An isoleucine near the end of the target chain lies where two parts of a binder meet, touched by a strand and a helix at once. The target is a bacterial alpha/beta fold hydrolase, or possibly one domain of it, and its partner is a 73-residue minibinder. Every structure and binding outcome described here comes from calculation, with none measured by experiment.

Target sequence: EKMVKINDVEICTECFGNPDHPALLLIMGANASMIWWDDEFCEKLAAKGRYVIRYDNRDVGRSTFYEPGKIGYTIVDMVDDAAGILDAYNIPKAHVVGMSLGGMLAQILSLKYPNRVLTATMIA

Starting binder sequence: LKVITIPVSEDEEVDEESLKNIEIYKRKGDELILTFKLKSGKIKTITIDGKLPEIRSDKLFEAVFKSIEKLGQ

In silico complex, binder last:
Amino acid sequence: EKMVKINDVEICTECFGNPDHPALLLIMGANASMIWWDDEFCEKLAAKGRYVIRYDNRDVGRSTFYEPGKIGYTIVDMVDDAAGILDAYNIPKAHVVGMSLGGMLAQILSLKYPNRVLTATMIA
Amino acid sequence: LKVITIPVSEDEEVDEESLKNIEIYKRKGDELILTFKLKSGKIKTITIDGKLPEIRSDKLFEAVFKSIEKLGQ
Repeated sequence: EKMVKINDVEICTECFGNPDHPALLLIMGANASMIWWDDEFCEKLAAKGRYVIRYDNRDVGRSTFYEPGKIGYTIVDMVDDAAGILDAYNIPKAHVVGMSLGGMLAQILSLKYPNRVLTATMIA
Repeated sequence: LKVITIPVSEDEEVDEESLKNIEIYKRKGDELILTFKLKSGKIKTITIDGKLPEIRSDKLFEAVFKSIEKLGQ
């Protein structure tokens, strides 16, 4: 488990596998923690030669939350968080796999940061 | 379960100004909808089911890995 500071938020992350392998970033949907990608799923991907990273989105789990009555962030902020995680792990490019809202984030990430994304996978 | 993997195209980049005014997803039922603009001027809309699937981890792994593998990745 690794806490990552990105701008004004702190994001809880976890990795599986060999950091020399092609990276694969898992982006979860709204209101669900990173453990929805359970250990078996992450370990199977790692066993296939992926460096797997999962994380709690802002406002979820052990990541930064926001004041009542006003959402202090946008979907673009969440996309920028994903890029910031890649920076914190020194990963220049990754496969990105997103569930539900996370799938939207993965697609926008590939369009805003095309030089950071190998493929974008949406699960719905 | 629907799993779609796309390769990244350097010719399709978001117009970052359109992201400044982007409406955060709106649930109608459990649907999430997002509209933005590409640098080409095209308007793109992403619609996705916000409901989380109930699926076993081994089946999810197979779907995701095979989807990426189809692109030679």

That isoleucine, Ile123, belongs to a target strand whose Ala120, Met122 and Ala124 form backbone hydrogen bonds with the binder's first strand. The binder's third and fourth strands cover the target helix bearing Met104 and Leu111, while its own helix rests on target Phe41. All mutations are in the binder, and each mutant is made from and compared with the best design so far, called the parent.

The first mutation is valine 64 to alanine, in the binder's helix, where the valine touches target Phe41, Val97 and Ile123. Predicted binding is reduced. Alanine keeps Phe41 and Ile123 but falls short of Val97, probably leaving this hydrophobic patch underfilled.

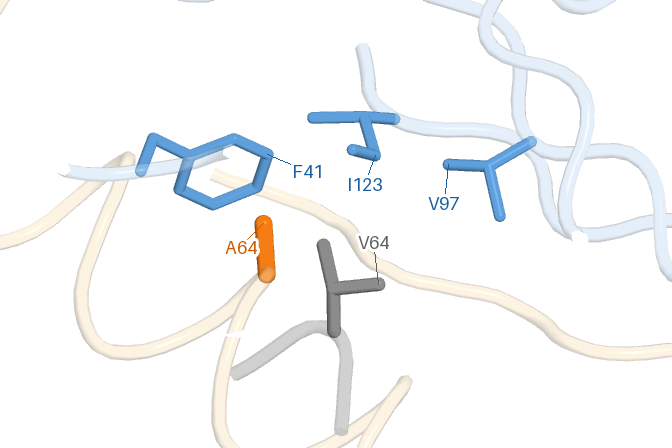
Valine 64 to alanine, with the old side chain in gray, the new one in orange, and target Phe41, Val97 and Ile123 in blue. The close-ups each come from a single predicted structure, whose polar contacts are dashed; only those that persist from model to model count as bonds in the text.

Lysine 2 to leucine is paired with proline 53 to tyrosine. The lysine's backbone bonds to target Ala124, and the loop proline lies against target Trp36 and Met99. The calculation strongly disfavors the pair. The binder can no longer be placed reliably, so no contacts are available to assign the blame.

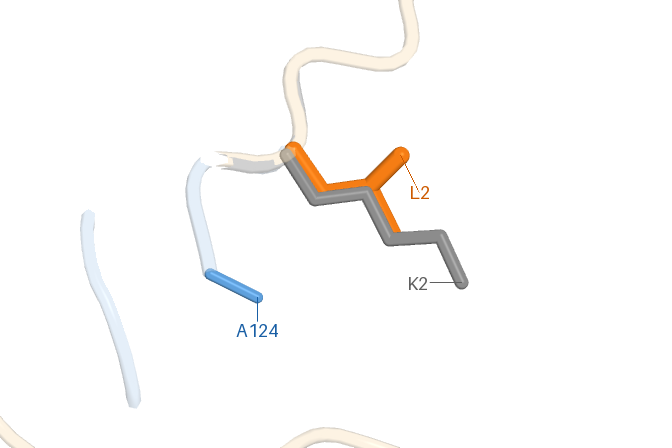
Lysine 2 to leucine, beside target Ala124.

Another mutant combines isoleucine 24 to phenylalanine, in a loop that grazes target Ile75, with valine 64 to isoleucine on the Phe41 patch. The combination is expected to hurt. Phenylalanine reaches target Thr74, Ile75 and Met78, and isoleucine keeps the valine's partners. Binder Asp58 now lies near target Glu40, so repulsion or crowding may outweigh the added packing.

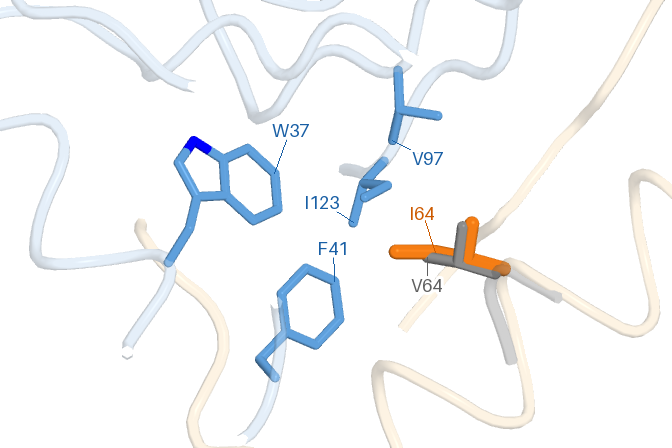
Valine 64 to isoleucine, among target Trp37, Phe41, Val97 and Ile123.

Isoleucine 24 to histidine comes with isoleucine 68 to serine. Both old residues make only glancing contact, the first with target Ile75 and the second, from the helix, around target Arg50 and His95. This mutant is computed to be unfavorable. Serine gains hydrogen bonds to Arg50 and His95, but histidine finds no lasting partner, and the binder's third strand loses contacts with target Met104, Ile108 and Leu111. The polar gains apparently cannot repay the hydrophobic losses.

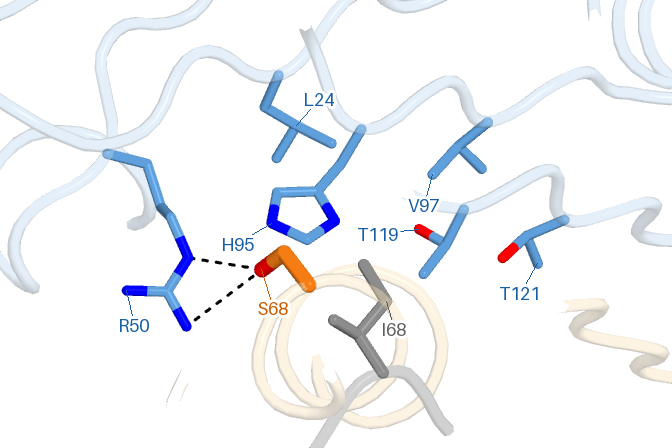
Isoleucine 68 to serine, near target Leu24, Arg50, His95 and Val97.

Leucine 52 to glycine removes a loop side chain that sits against target Met28, Trp36 and Met99. The mutation is predicted to diminish binding. Glycine merely brushes target Met99 and Ser100, and binder Gly50 loses its backbone hydrogen bond to Ser100. The leucine probably both buries nonpolar surface and steadies the loop.

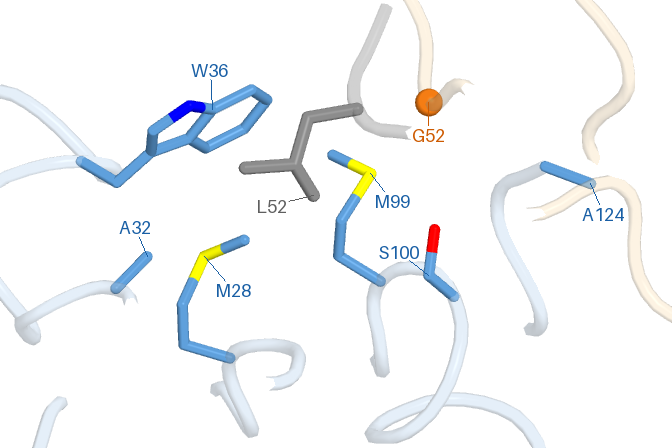
Leucine 52 to glycine, with target Met28, Trp36, Met99 and Ser100.

In the first strand, isoleucine 4 to tyrosine alters a residue whose backbone pairs with target Met122. Predicted binding is unchanged, and the parent is retained. Tyrosine preserves the pairing, as might be expected of a bond made without the side chain.

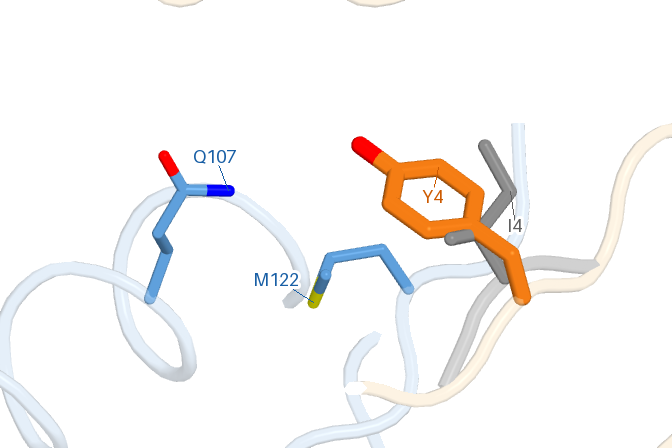
Isoleucine 4 to tyrosine, near target Gln107 and Met122.

The same strand next receives isoleucine 4 to glutamate, opposite target Met122, and proline 7 to lysine, where the proline skims target Leu118. Predicted binding is improved, and this mutant becomes the parent. Glutamate keeps the backbone bond and also lies against Met122, as binder Ile6 now does, while lysine makes only light contact. The following loop gains contacts with target Ser110 and Pro114. The strand may be seating more closely, though neither mutation can be credited alone.

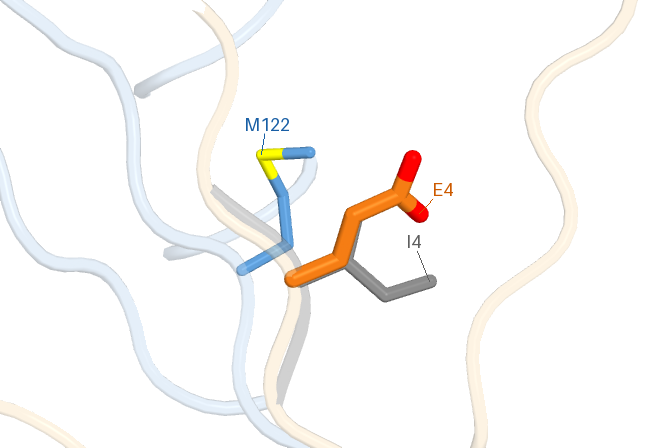
Isoleucine 4 to glutamate, alongside target Met122.

Isoleucine 46 to tryptophan enlarges a fourth-strand residue that rests on target Met104 and Gln107. The calculation disfavors it. Tryptophan touches target Gly103, Met104 and Met122 but gives up Gln107, and binder Val14 loses its backbone bond to target Leu111. The large ring may prevent the sheet from settling on the target helix.

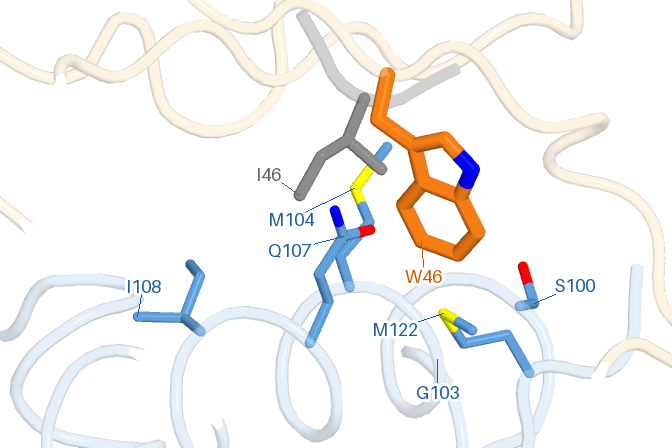
Isoleucine 46 to tryptophan, among target Gly103, Met104, Gln107 and Met122.

Leucine 38 to valine shortens a third-strand side chain in contact with target Leu111. Predicted binding is reduced. Valine holds no consistent contact with the target, and binder Ile48 loses target Gly103 and Ala124. The leucine's extra reach seems to matter.

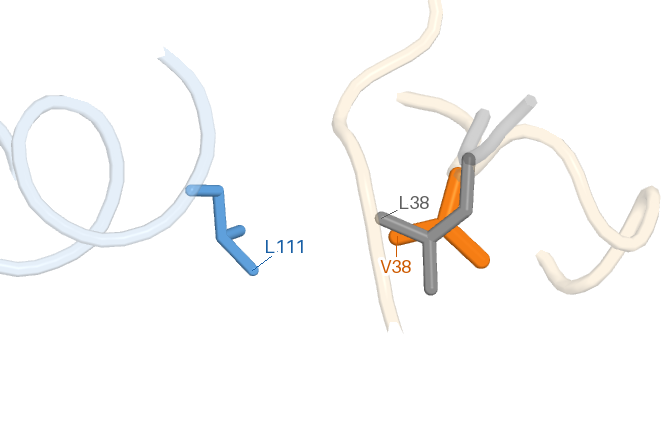
Leucine 38 to valine, near target Leu111.

Isoleucine 46 to valine, over target Met104 and Gln107, is combined with glutamine 73 to glutamate. The terminal glutamine touches target His95 and Thr119 and makes a backbone hydrogen bond to target Arg50. The pair is computed to be highly unfavorable. Glutamate retains those contacts, whereas valine loses Met104 and binder Ile48 loses target Ala124. Thinner packing may contribute, as may the added charge, but the contacts hardly explain so large a drop.

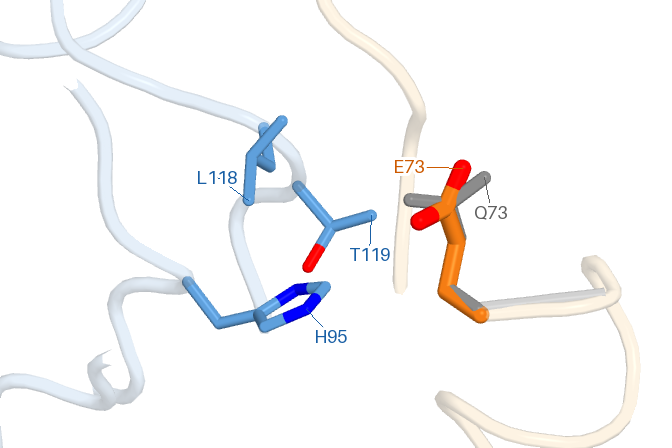
Glutamine 73 to glutamate, with target His95, Leu118 and Thr119.

Valine 8 to leucine changes a loop residue nestled among target Ser110, Pro114, Val117, Leu118 and Thr119. This mutation is expected to hurt. Leucine keeps only Ser110 and Pro114, and binder Glu4 and Ile6 cease to pack against target Met122. The longer side chain probably fits this niche poorly and disturbs the adjoining strand.

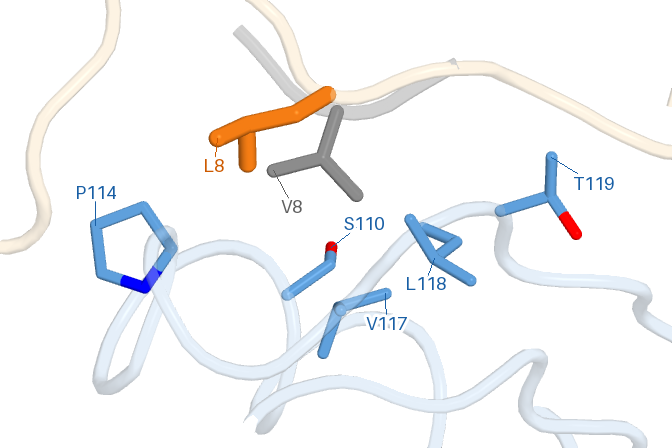
Valine 8 to leucine, among target Ser110, Pro114, Val117, Leu118 and Thr119.

Two aromatic rings arrive together in glutamate 4 to tyrosine, beside target Met122, and isoleucine 46 to phenylalanine, over target Met104 and Gln107. They are predicted to diminish binding. Tyrosine keeps the glutamate's contacts, but phenylalanine loses Met104, and the backbone bond from binder Val14 to target Leu111 disappears. The resemblance to the tryptophan mutant suggests a poor fit at position 46, without clearing the tyrosine.

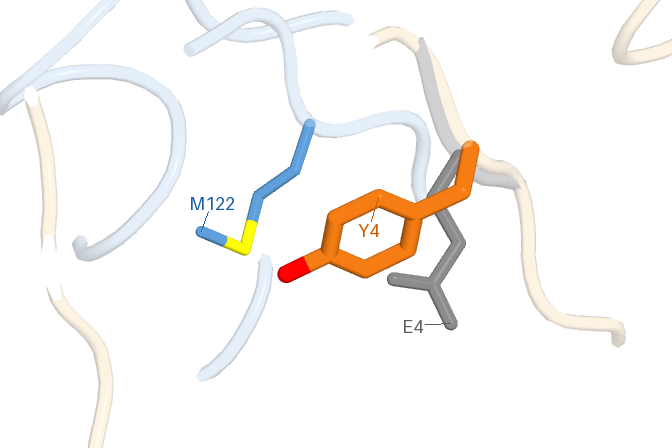
Glutamate 4 to tyrosine, alongside target Met122.

Valine 3 to asparagine accompanies valine 14 to isoleucine. The first valine lies against target Ile123, and the second, in a loop, touches target Leu111 and Lys112 while bonding to the Leu111 backbone. Predicted binding is greatly reduced, and the calculation finds no trustworthy arrangement of the complex. A polar amide beside Ile123 is a plausible cause, but the two mutations cannot be separated.

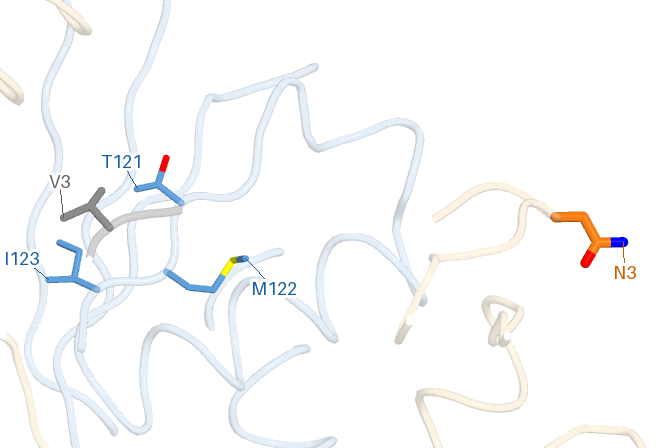
Valine 3 to asparagine, with the mutant superimposed on the parent's pose beside target Thr121, Met122 and Ile123.

Lysine 2 to leucine, opposite target Ala124, is now joined by leucine 52 to serine, at the cluster of target Met28, Trp36 and Met99. The calculation disfavors this mutant. The new leucine preserves the backbone bond, while serine touches only Met99 and binder Pro53 loses Trp36. As with glycine, a small residue at position 52 probably leaves too much of the cluster uncovered.

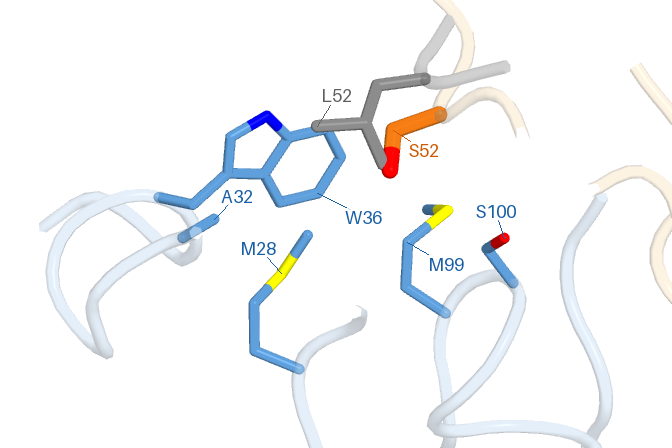
Leucine 52 to serine, with target Met28, Trp36 and Met99.

Leucine 1 to methionine is paired with phenylalanine 61 to histidine. The leucine touches target Ile123, and the helix phenylalanine meets target Phe41, Lys44, Leu45 and Lys48. The result is computed to be neutral, so the parent stays. Methionine keeps Ile123 and histidine keeps all but Lys48. A new salt bridge from binder Arg56 to target Asp38 may offset the losses here and elsewhere.

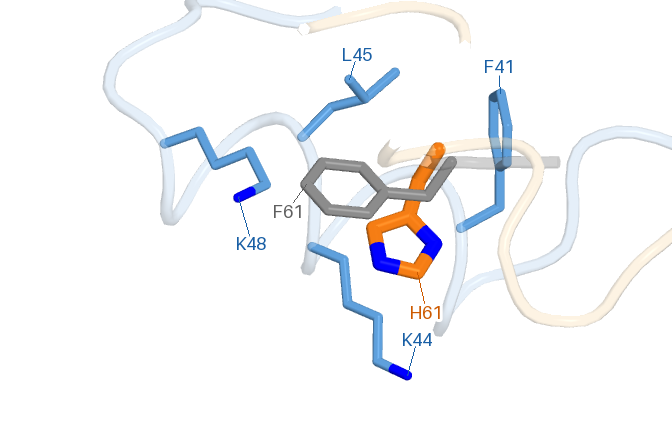
Phenylalanine 61 to histidine, facing target Phe41, Lys44, Leu45 and Lys48.

Leucine 34 to isoleucine moves the branch point of a third-strand side chain lying on target Met104 and Ile108. The mutation is predicted to boost binding and is carried forward. Isoleucine keeps Met104 and exchanges Ile108 for target Ile75. Its shape may suit this surface better, and beta-branched residues generally favor strands.

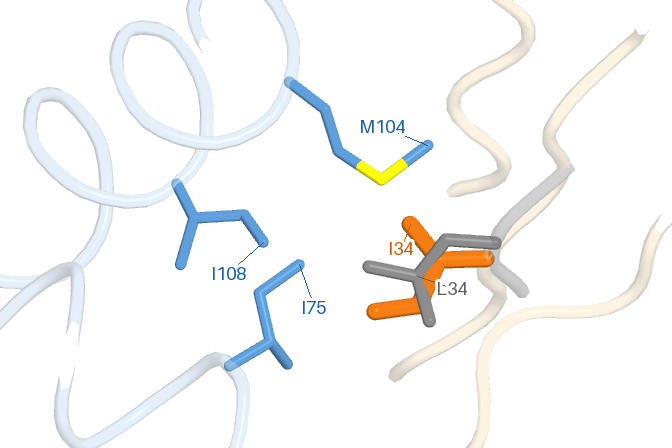
Leucine 34 to isoleucine, among target Ile75, Met104 and Ile108.

Lysine 28 to glutamate, at a second-strand position with no regular target partner, comes with phenylalanine 65 to tyrosine, in the helix against target Lys48. Predicted binding is unchanged, and neither mutation is kept. Glutamate remains unengaged and tyrosine still meets Lys48, so the added hydroxyl appears to matter little.

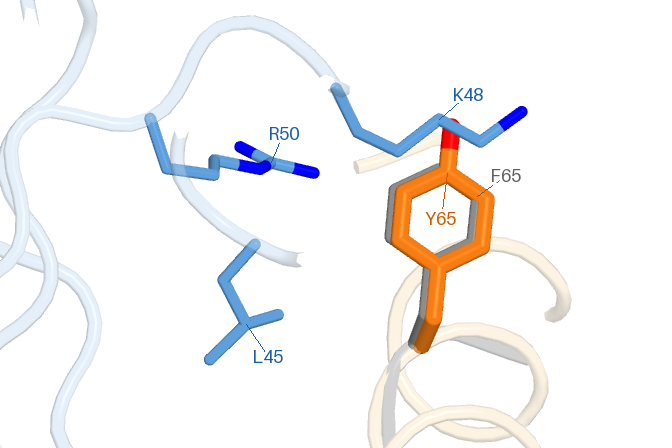
Phenylalanine 65 to tyrosine, near target Leu45, Lys48 and Arg50.

Glutamate 10 to glycine is combined with isoleucine 33 to methionine. The loop glutamate rests on target Pro114, and the third-strand isoleucine grazes target Met104. The calculation favors this mutant, which becomes the parent. Each new residue only brushes the old partner, so the contacts do not explain the gain.

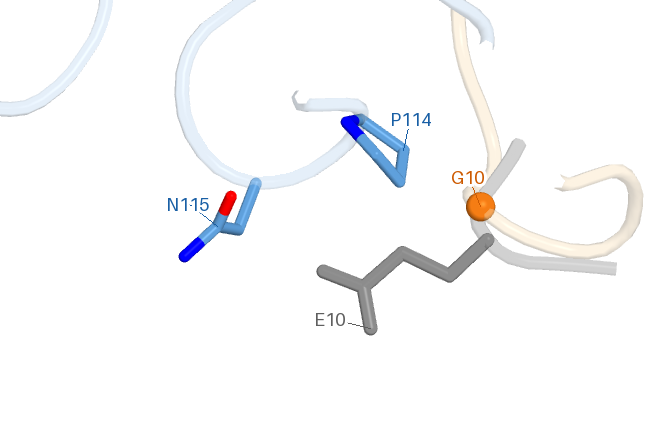
Glutamate 10 to glycine, near target Pro114 and Asn115.

Leucine 52 to isoleucine reshapes the loop residue that, in this parent, touches target Met28 and Met99. It is expected neither to help nor to hurt, and leucine stays. Isoleucine adds target Gly29 and Trp36, while binder Pro53 loses Trp36. Either side chain seems to supply enough hydrophobic bulk.

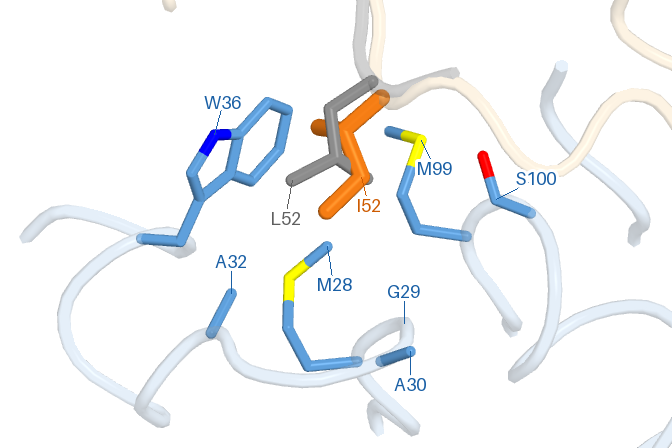
Leucine 52 to isoleucine, with target Met28, Gly29, Trp36 and Met99.

The best design overall carries isoleucine 4 to glutamate, proline 7 to lysine, glutamate 10 to glycine, isoleucine 33 to methionine and leucine 34 to isoleucine. Its predicted binding is greatly improved over the start, and its interface is modelled with confidence.

Final binder sequence: LKVETIKVSGDEEVDEESLKNIEIYKRKGDELMITFKLKSGKIKTITIDGKLPEIRSDKLFEAVFKSIEKLGQ

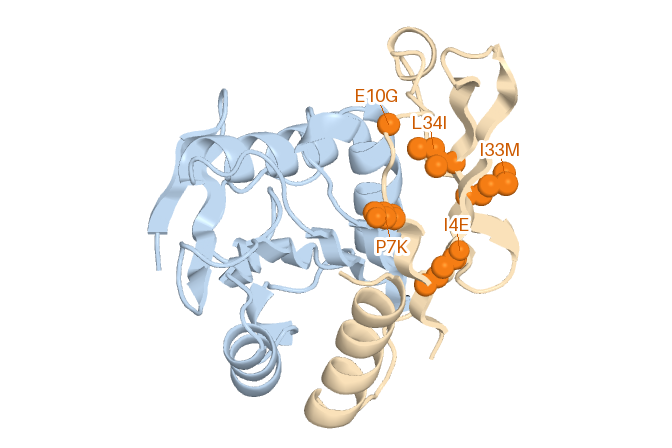
The final complex, with the target in pale blue, the binder in pale orange and the side chains that differ from the start as orange spheres.

For this target, the predictions favor a binder that pairs its backbone at positions 2, 4 and 6 with the target's terminal strand and surrounds that seam with closely fitted nonpolar side chains. Binder Val3, Leu60 and Val64 converge on target Ile123, and a compact valine at position 8 suits the niche beside target Pro114. Over the target helix, the preferred binder residues are isoleucine at 34 and 46, against Met104, and leucine at 38, long enough to reach Leu111. Position 52 calls for leucine or isoleucine against target Met28 and Met99.

There is more latitude at binder position 4, and other aromatic rings appear tolerated at 61 and 65. Binder Glu4 with Lys7, and Gly10 with Met33, are favored as pairs. The calculations argue against shrinking positions 38, 52 or 64 and against enlarging 8 or 46. Less certainly, since the evidence comes from double mutants, they also discourage valine at 46, asparagine at 3, tyrosine at 53, and trading hydrophobic packing for new hydrogen bonds.